Side-chain recognition of a WXG100 family protein by a helical minibinder

The target is a WXG100 family type VII secretion target from an uncultured Microbacterium species, with the sequence: MFDRIDVSLGAMMDAEKSLNDRAQGLEDRASDLADGIAALRATTSGEASDAAVRELQRARQTTLTHAQSLRSNATALESIASVYDQADLSGARAFGES

The starting binder, a 94-residue minibinder, has the sequence: GRSRRRRRRRRRRRILRVLERIARFLIAYARELKFTIEALPSTKGILEEYIRENGPREARVLIARIERTLRAAKALLRLVERVRPMFRALIAGV

Modelled complex:
């Protein structure tokens, strides 16, 4: 608790993993949406069906963009954490929370 | 006739299965977005503490990106929650 650098690096690594896990979950949801859109277009037609397909396509596209942002944020976080980890390897951080 | 009626019933069942599957996907989807919305402030708080302690410009840029990502996640959740009743209505109409 009293080594704020160790706590910060461990928390940043956990956050990086969390951001990537969330991105993976959203990518899986986008794949589910793509499958659902294809199935819906194969089985239904009409104005209401077309509107639902359009909203699902919008959701899918937005989801992929959002997942990309999460992964980009995770990469940026990894880079920041790596700079601090490298600077700290010359010190007494052998019992870091990693 | 009778064969046309059987084809119509099979198509209706197929349509219902697809719609119900998508409705379940949307529920899981909203849950995933709520997890993301809950997680991003924690990541932002970690970076804000890092900046207080001597953070580089990159951390400030990342905080701003995380805030935009959070707003986008909330907007996407609103979109998903708007789409769910469309599927309930489609199911009811079959």
């Amino acid at each position: 608790m009293f080594d704020r650098i160790d706590v910060s690096l461990g928390a940043m690594m956990d956050a990086e993993k969390s951001l990537n896990d969330r991105a993976q979950g959203l990518e899986d949801r986008a794949s589910d949406l793509a499958d659902g859109i294809a199935a819906l277009r194969a089985t239904t037609s009409g104005e209401a069906s077309d509107a639902a397909v359009r909203e699902l396509q919008r959701a899918r596209q937005t989801t992929l963009t959002h997942a990309q942002s999460l992964r980009s944020n995770a990469t940026a976080l990894e880079s920041i954490a790596s700079v601090y980890d490298q600077a700290d390897l010359s010190g007494a951080r052998a019992f870091g929370e990693s | 006739g009778r064969s046309r009626r059987r084809r119509r019933r099979r198509r209706r069942r197929r349509i219902l299965r697809v719609l119900e599957r998508i409705a379940r996907f949307l529920i899981a989807y909203a849950r995933e977005l709520k997890f993301t919305i809950e997680a991003l402030p924690s990541t932002k708080g970690i970076l804000e503490e890092y900046i207080r302690e001597n953070g580089p410009r990159e951390a400030r840029v990342l905080i701003a990106r995380i805030e935009r990502t959070l707003r986008a996640a909330k907007a996407l959740l609103r979109l998903v929650e708007r789409v769910r009743p469309m599927f309930r209505a489609l199911i009811a109409g079959v």

The site is a long, mostly helical surface. Binder helix 1 runs from target Thr43 past Leu40, Leu33 and Arg22 to Arg4, and helix 2 returns past target Ile80, Asn73 and His66 to Ala48. All structures and effects on binding described here come from computer prediction, and none is measured. Each design adds mutations to the parent sequence, the best binder up to that point, and is compared with it.

Design 1. With the parent sequence as the baseline, p.Asn54His raises predicted affinity for the target. Binder Asn54, at the end of helix 1, only grazes target Tyr84, whereas histidine packs against it. The imidazole ring probably offers the aromatic side chain a broader face than the small amide does. His54 is carried forward.

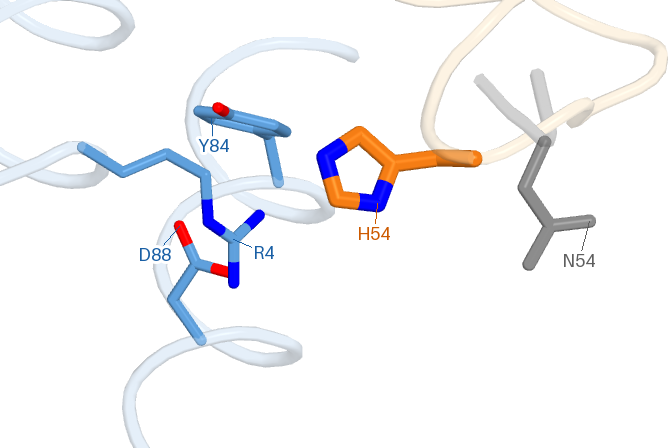
Binder mutation p.Asn54His near target Arg4, Tyr84 and Asp88, with the old side chain in gray, the new one in orange and target residues in blue. Here and below, any dashes link polar atoms that lie close in one sampled model; the text counts only contacts that most of the models share.

Design 2. The variant carrying p.Tyr29Ile and p.Arg65Gln shows a computed gain in affinity. On helix 1, Ile29 keeps the tyrosine's packing against target Arg29 and Thr63 but gives up the hydrogen bond to Thr63 and the contact with Leu33. Nearby, binder Leu26 now reaches target Leu33 and Leu56. On helix 2, Gln65 hydrogen-bonds to target Ser72 and Asn73, much as arginine does, without the charge. Smaller side chains may let the helices sit closer, although the two contributions cannot be separated. Both mutations enter the parent sequence.

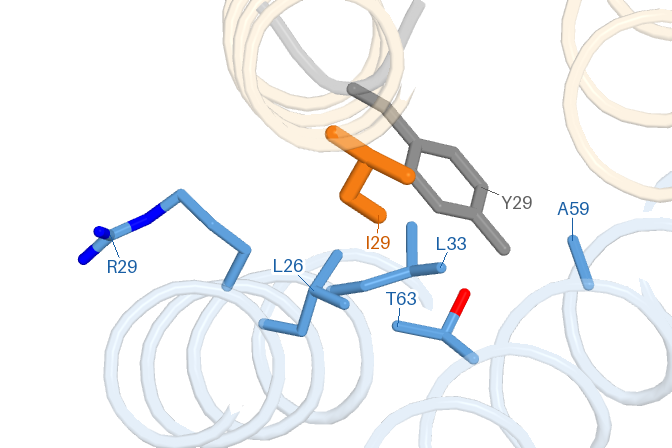
Binder mutation p.Tyr29Ile, with target Leu26, Arg29, Leu33, Ala59 and Thr63.

Design 3. Introducing p.Leu26Trp and p.Met86Tyr greatly decreases the binder's predicted affinity. On helix 1, Trp26 still meets target Leu33 but exchanges Leu56 for Ala59. On helix 2, Tyr86 covers target Ala51, Ala52 and Glu55 just as methionine does. The indole may be too bulky for the space leucine fills, though this pair alone cannot establish that. Neither mutation is kept.

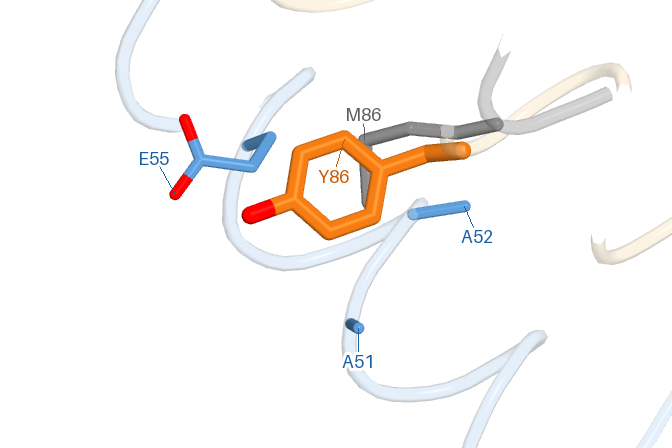
Binder mutation p.Met86Tyr, with target Ala51, Ala52 and Glu55.

Design 4. The p.Arg57Ile variant is expected to bind about as well as the parent sequence. Binder Arg57, early in helix 2, only brushes target Arg93 and Phe95, and isoleucine finds no lasting partner. The position appears peripheral, and the parent sequence stands.

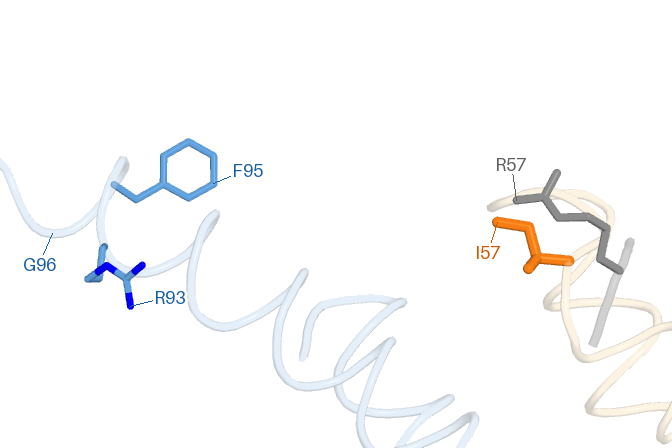
Binder mutation p.Arg57Ile, with target Arg93, Phe95 and Gly96.

Design 5. Following p.Leu47Lys, modelled affinity decreases sharply. Binder Leu47, on helix 1, packs against target Leu77, while lysine makes no stable contact. Binder Thr43 also leaves target Ala15, and binder Tyr50 leaves target Met12 and Tyr84. A charged group is costly to bury against leucine, which probably explains why this whole stretch loosens. Leu47 is retained.

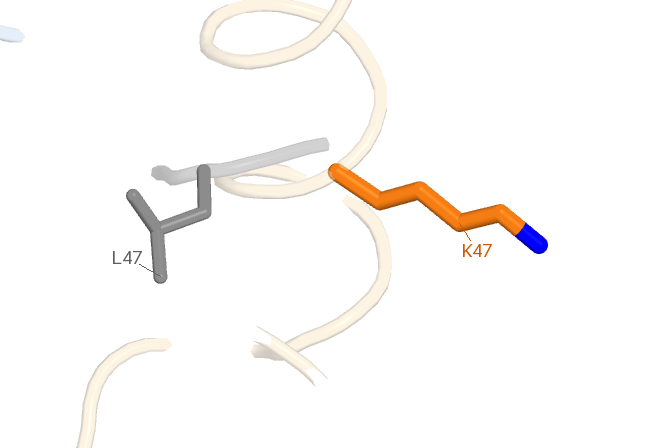
Binder mutation p.Leu47Lys, with the old binder laid onto the new pose and no target residue close enough to be drawn.

Design 6. Relative to the parent sequence, p.Ile22Met with p.Ala72Tyr lowers predicted affinity substantially. On helix 1, Met22 keeps target Gly36 and Leu56 but trades Leu40 for Leu33. On helix 2, Tyr72 merely skims target His66 and Ser69, adding bulk with little more contact than alanine. Binder Leu26 loses target Leu33, and binder Gln65 loses its hydrogen bond to target Asn73. Either mutation could be disturbing its neighbours, and both are dropped.

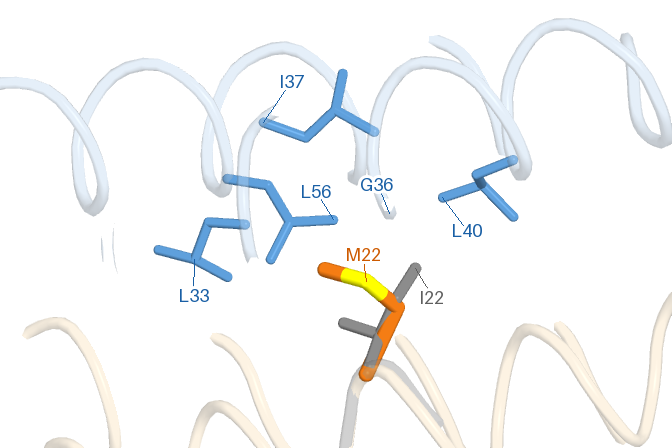
Binder mutation p.Ile22Met, with target Leu33, Gly36, Ile37, Leu40 and Leu56.

Design 7. Combining p.Thr36Ile and p.Gln65Ile gives a large computed loss in affinity. In the parent sequence, Thr36 on helix 1 rests on target Leu70, and Gln65 hydrogen-bonds to target Ser72 and Asn73. An isoleucine side chain cannot form such bonds, but the variant has no reliably predicted binding arrangement, so its contacts cannot confirm a cause. The pair is discarded.

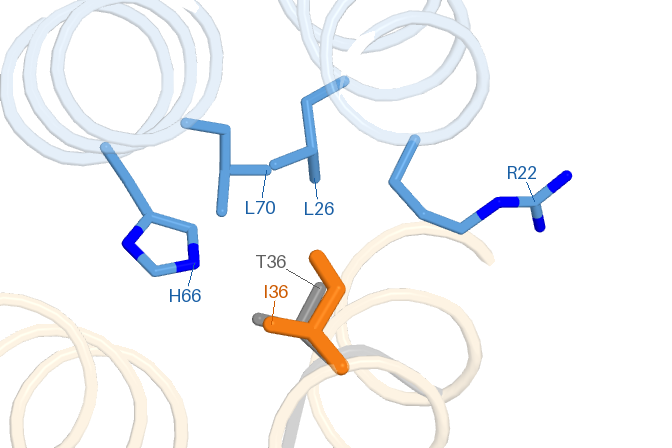
Binder mutation p.Thr36Ile, with target Arg22, Leu26, His66 and Leu70.

Design 8. Introducing p.Glu49Met decreases predicted affinity for the target. Binder Glu49, late in helix 1, forms a salt bridge with target Arg4, whereas methionine makes only glancing contact with target Ser8. Giving up a charge pair without gaining real packing is a plausible cause. Glu49 stays.

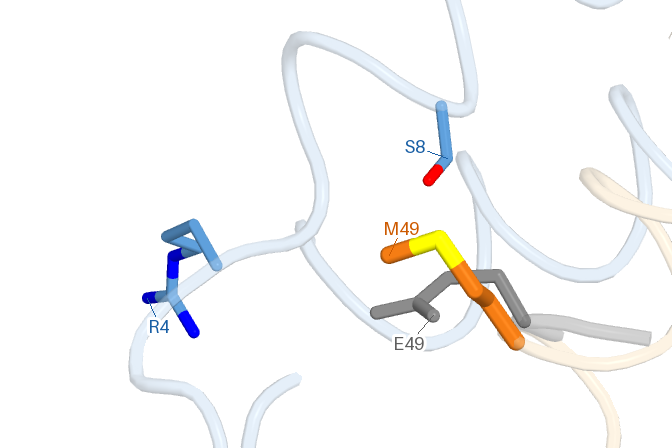
Binder mutation p.Glu49Met, with target Arg4 and Ser8.

Design 9. The p.Ile66Arg variant is predicted to leave the binder less able to bind. At this helix 2 position, both side chains scarcely reach target Asn73, so direct contacts do not explain the result. The losses lie on helix 1, where binder Thr43, Tyr50 and Glu53 lose interactions with target Ala15, Met12 and Arg4, respectively. Isoleucine may help hold the binder's own helices in place, and it is retained.

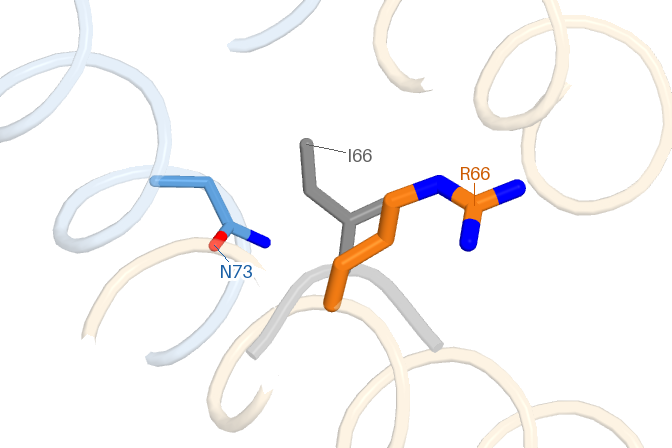
Binder mutation p.Ile66Arg, with target Asn73.

Design 10. Following p.Leu40Asn and p.Thr69His, computed affinity falls steeply. In the parent sequence, Leu40 on helix 1 lies loosely beside target Leu19, Leu70 and Asn73, and Thr69 on helix 2 hydrogen-bonds to Asn73. The variant cannot be placed on the target with confidence. A polar amide near leucines and a ring in place of a small hydroxyl side chain are both possible causes. Neither is adopted.

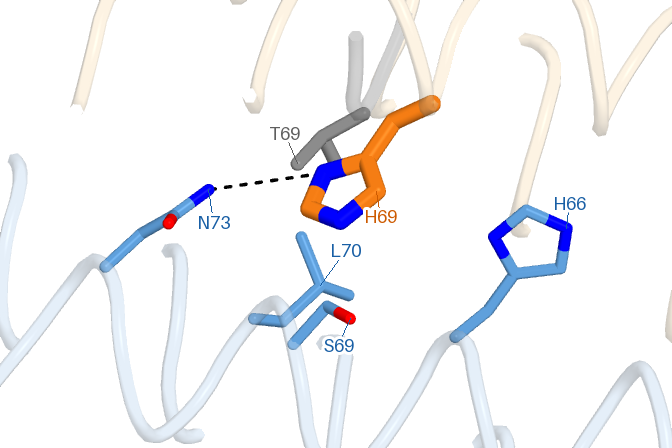
Binder mutation p.Thr69His, with target His66, Ser69, Leu70 and Asn73.

Design 11. Against the parent sequence, p.Ile29Tyr with p.Gln65Thr lowers modelled affinity by a wide margin. The restored Tyr29 packs on target Leu26 and Arg29 and again hydrogen-bonds to Thr63, but binder Val18 and Ile22 lose target Leu40, and binder Leu26 loses target Leu33. Thr65 touches target Asn73 without glutamine's hydrogen bonds. The ring may prop helix 1 away, and threonine may be too short to reach its partners. Ile29 and Gln65 remain.

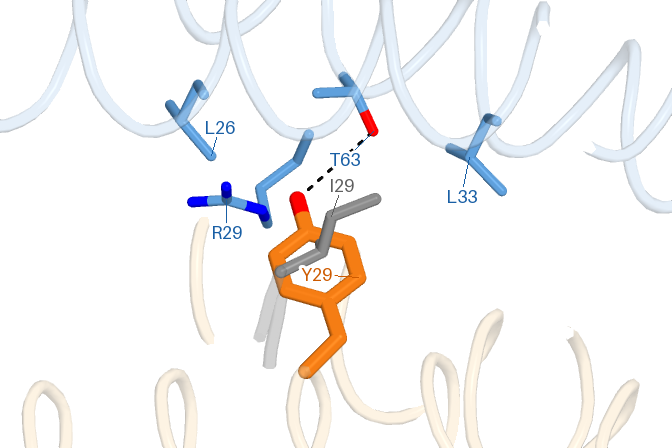
Binder mutation p.Ile29Tyr, with target Leu26, Arg29, Leu33 and Thr63.

Design 12. The variant with p.Leu47Glu and p.Leu62Ile shows a large predicted loss in affinity. Like lysine before it, binder Glu47 fails to engage target Leu77, and helix 1 again loses target Ala15 and Met12. This suggests that the position suits neither sign of charge. On helix 2, Leu62 spans target Asn73, Ala76, Leu77 and Ile80, whereas the β-branched isoleucine reaches only Ala76, which may add to the loss. Both leucines are kept.

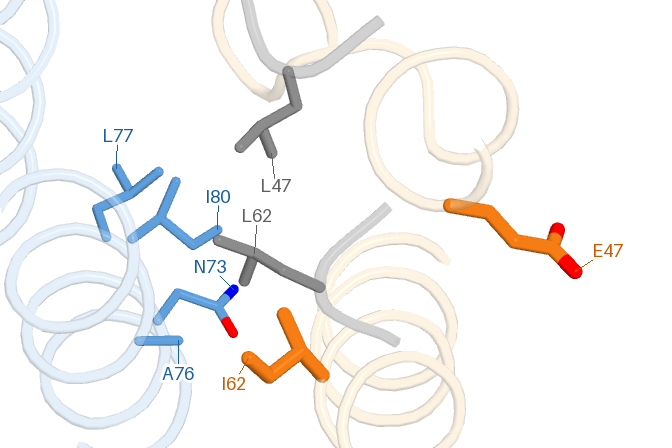
Binder mutations p.Leu62Ile and p.Leu47Glu, with target Asn73, Ala76, Leu77 and Ile80.

Design 13. Introducing p.Glu58Ile and p.Met86Tyr, both on helix 2, leaves predicted affinity essentially unchanged. Ile58 packs on target Ile80 as glutamate does, and Tyr86 preserves the contacts with target Ala51, Ala52 and Glu55. Unless the two effects cancel, tyrosine is tolerated here, which points to Trp26 as the likelier liability in design 3. The parent sequence is unaltered.

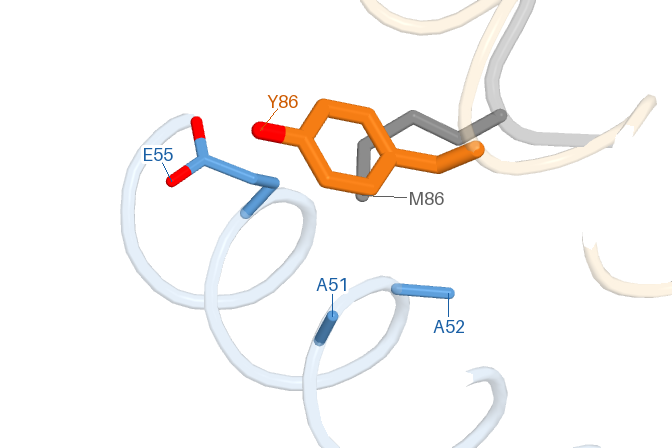
Binder mutation p.Met86Tyr, with target Ala51, Ala52 and Glu55.

Design 14. The variant bearing p.Tyr50Val and p.Phe87Met is expected to be better able to bind the target. On helix 1, Val50 keeps target Met12 and Tyr84 but gives up Ile80. Near the end of helix 2, Met87 packs on target Leu56 as phenylalanine does. No new contact accounts for the gain. Smaller or more flexible side chains may fit with less strain, but neither mutation can be credited alone. Both are carried forward.

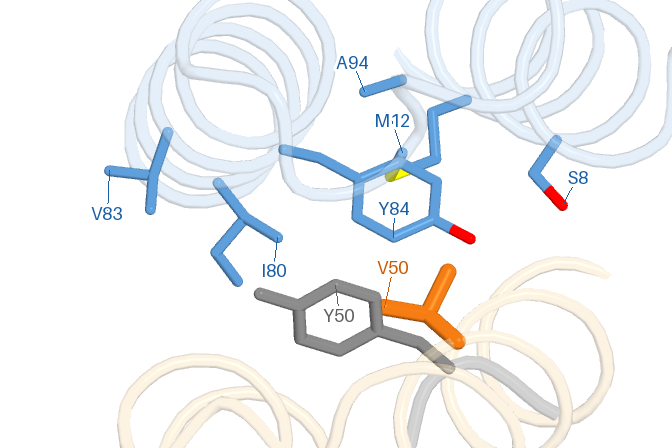
Binder mutation p.Tyr50Val, with target Ser8, Met12, Ile80, Val83, Tyr84 and Ala94.

Design 15. Following p.Ile46Met and p.Glu58Met, modelled affinity decreases. Each methionine reaches further than the residue it replaces: binder Met46 adds target Met12 to Ala11, and binder Met58 adds target Val83 to Ile80. Along helix 1, however, binder Ile29, Leu40 and Thr43 lose target Leu33, Leu70 and Ala15, respectively. The local gains seem to come at the expense of the overall fit, and the pair is not kept.

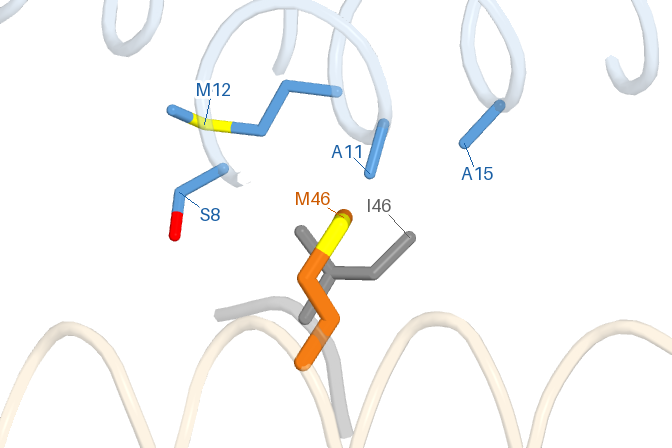
Binder mutation p.Ile46Met, with target Ser8, Ala11, Met12 and Ala15.

Design 16. With the parent sequence as the baseline, p.Gln65Tyr with p.Leu90Asn greatly lowers predicted affinity. Binder Tyr65 only grazes target Asn73, and the hydrogen bonds to Ser72 and Asn73 disappear. At the end of helix 2, position 90 makes little contact with target Ala48 and Ala52 as either residue. The lost bonds are the more evident explanation, although asparagine could also weaken the helix. Both mutations are set aside.

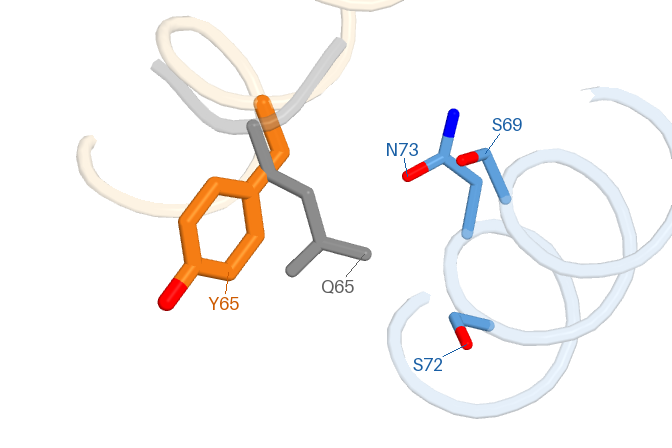
Binder mutation p.Gln65Tyr, with target Ser69, Ser72 and Asn73.

Design 17. The pairing of p.Phe25Tyr and p.Glu53Lys, both on helix 1, shows no clear change in computed affinity. Tyr25 lies against target Asp32 as phenylalanine does. Lys53 still packs on target Arg4 but replaces a salt bridge with a like-charge approach, and binder Glu49 loses its bridge to Arg4 too. These charge pairs may therefore matter less than design 8 suggests, unless Tyr25 compensates. The parent sequence stands.

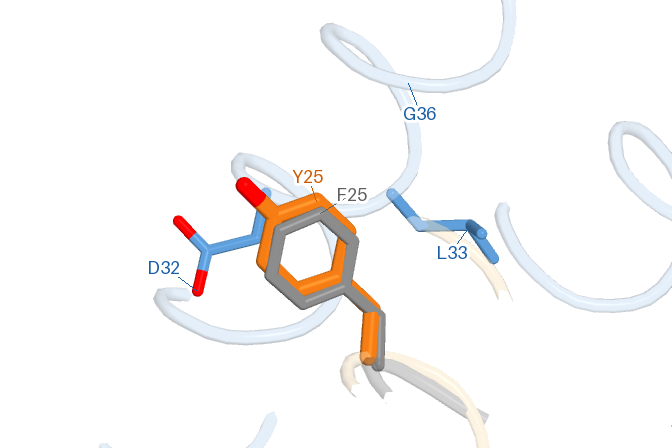
Binder mutation p.Phe25Tyr, with target Asp32, Leu33 and Gly36.

Design 18. Introducing p.Leu62Trp and p.Thr69Ser on helix 2 strongly decreases predicted affinity. Trp62 keeps target Ala76 and Ile80 but loses Asn73 and Leu77, while binder Ser69 preserves the hydrogen bond to target Asn73 and adds one to target Ser69. Helix 1 also loses packing on target Leu33, Ala15 and Arg4. As with isoleucine at position 62, a poorer match in shape is plausible, though serine may share responsibility. Neither mutation is kept.

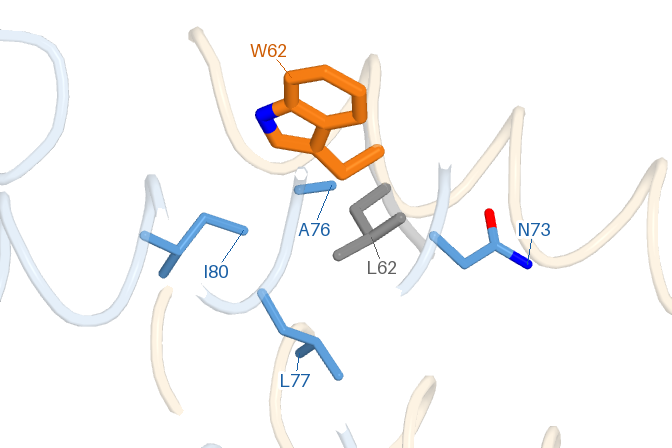
Binder mutation p.Leu62Trp, with target Asn73, Ala76, Leu77 and Ile80.

The best binder overall is design 14, which carries p.Tyr29Ile, p.Tyr50Val, p.Asn54His, p.Arg65Gln and p.Phe87Met. It is predicted to bind far better than the starting binder, with a confidently modelled interface. Its sequence is: GRSRRRRRRRRRRRILRVLERIARFLIAIARELKFTIEALPSTKGILEEVIREHGPREARVLIAQIERTLRAAKALLRLVERVRPMMRALIAGV

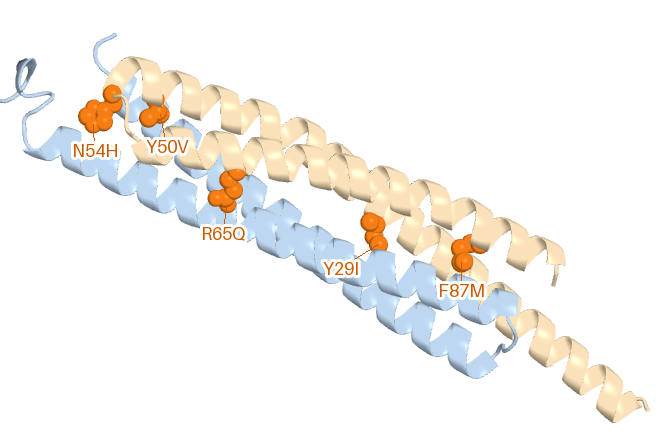
The final complex, with the target in pale blue, the binder in pale orange and side chains that differ from the start as orange spheres.

For this target, the predictions favor a long strip of medium-sized nonpolar side chains. Binder Ile22, Leu26, Ile29 and Met87 cover the patch formed by target Leu33, Leu40 and Leu56. Further along, binder Leu47 and Leu62 meet target Leu77, while binder Val50 and His54 pack on target Tyr84. The clearest single-mutation evidence supports leucine at 47, histidine at 54, isoleucine at 66 and glutamate at 49, although the value of salt bridges to target Arg4 remains uncertain.

Target Ser72 and Asn73 appear to want hydrogen-bonding partners of suitable reach, supplied by binder Gln65 and, for Asn73, by binder Thr69. Binder positions 25, 53, 57, 58 and 86 seem more permissive. The predictions disfavor charge at binder positions 47 and 66 and, on evidence from paired mutations, tryptophan at 26 or 62 and side chains at 65 that give up the hydrogen bonds. Extra bulk or reach is best avoided wherever it costs packing elsewhere along the helices.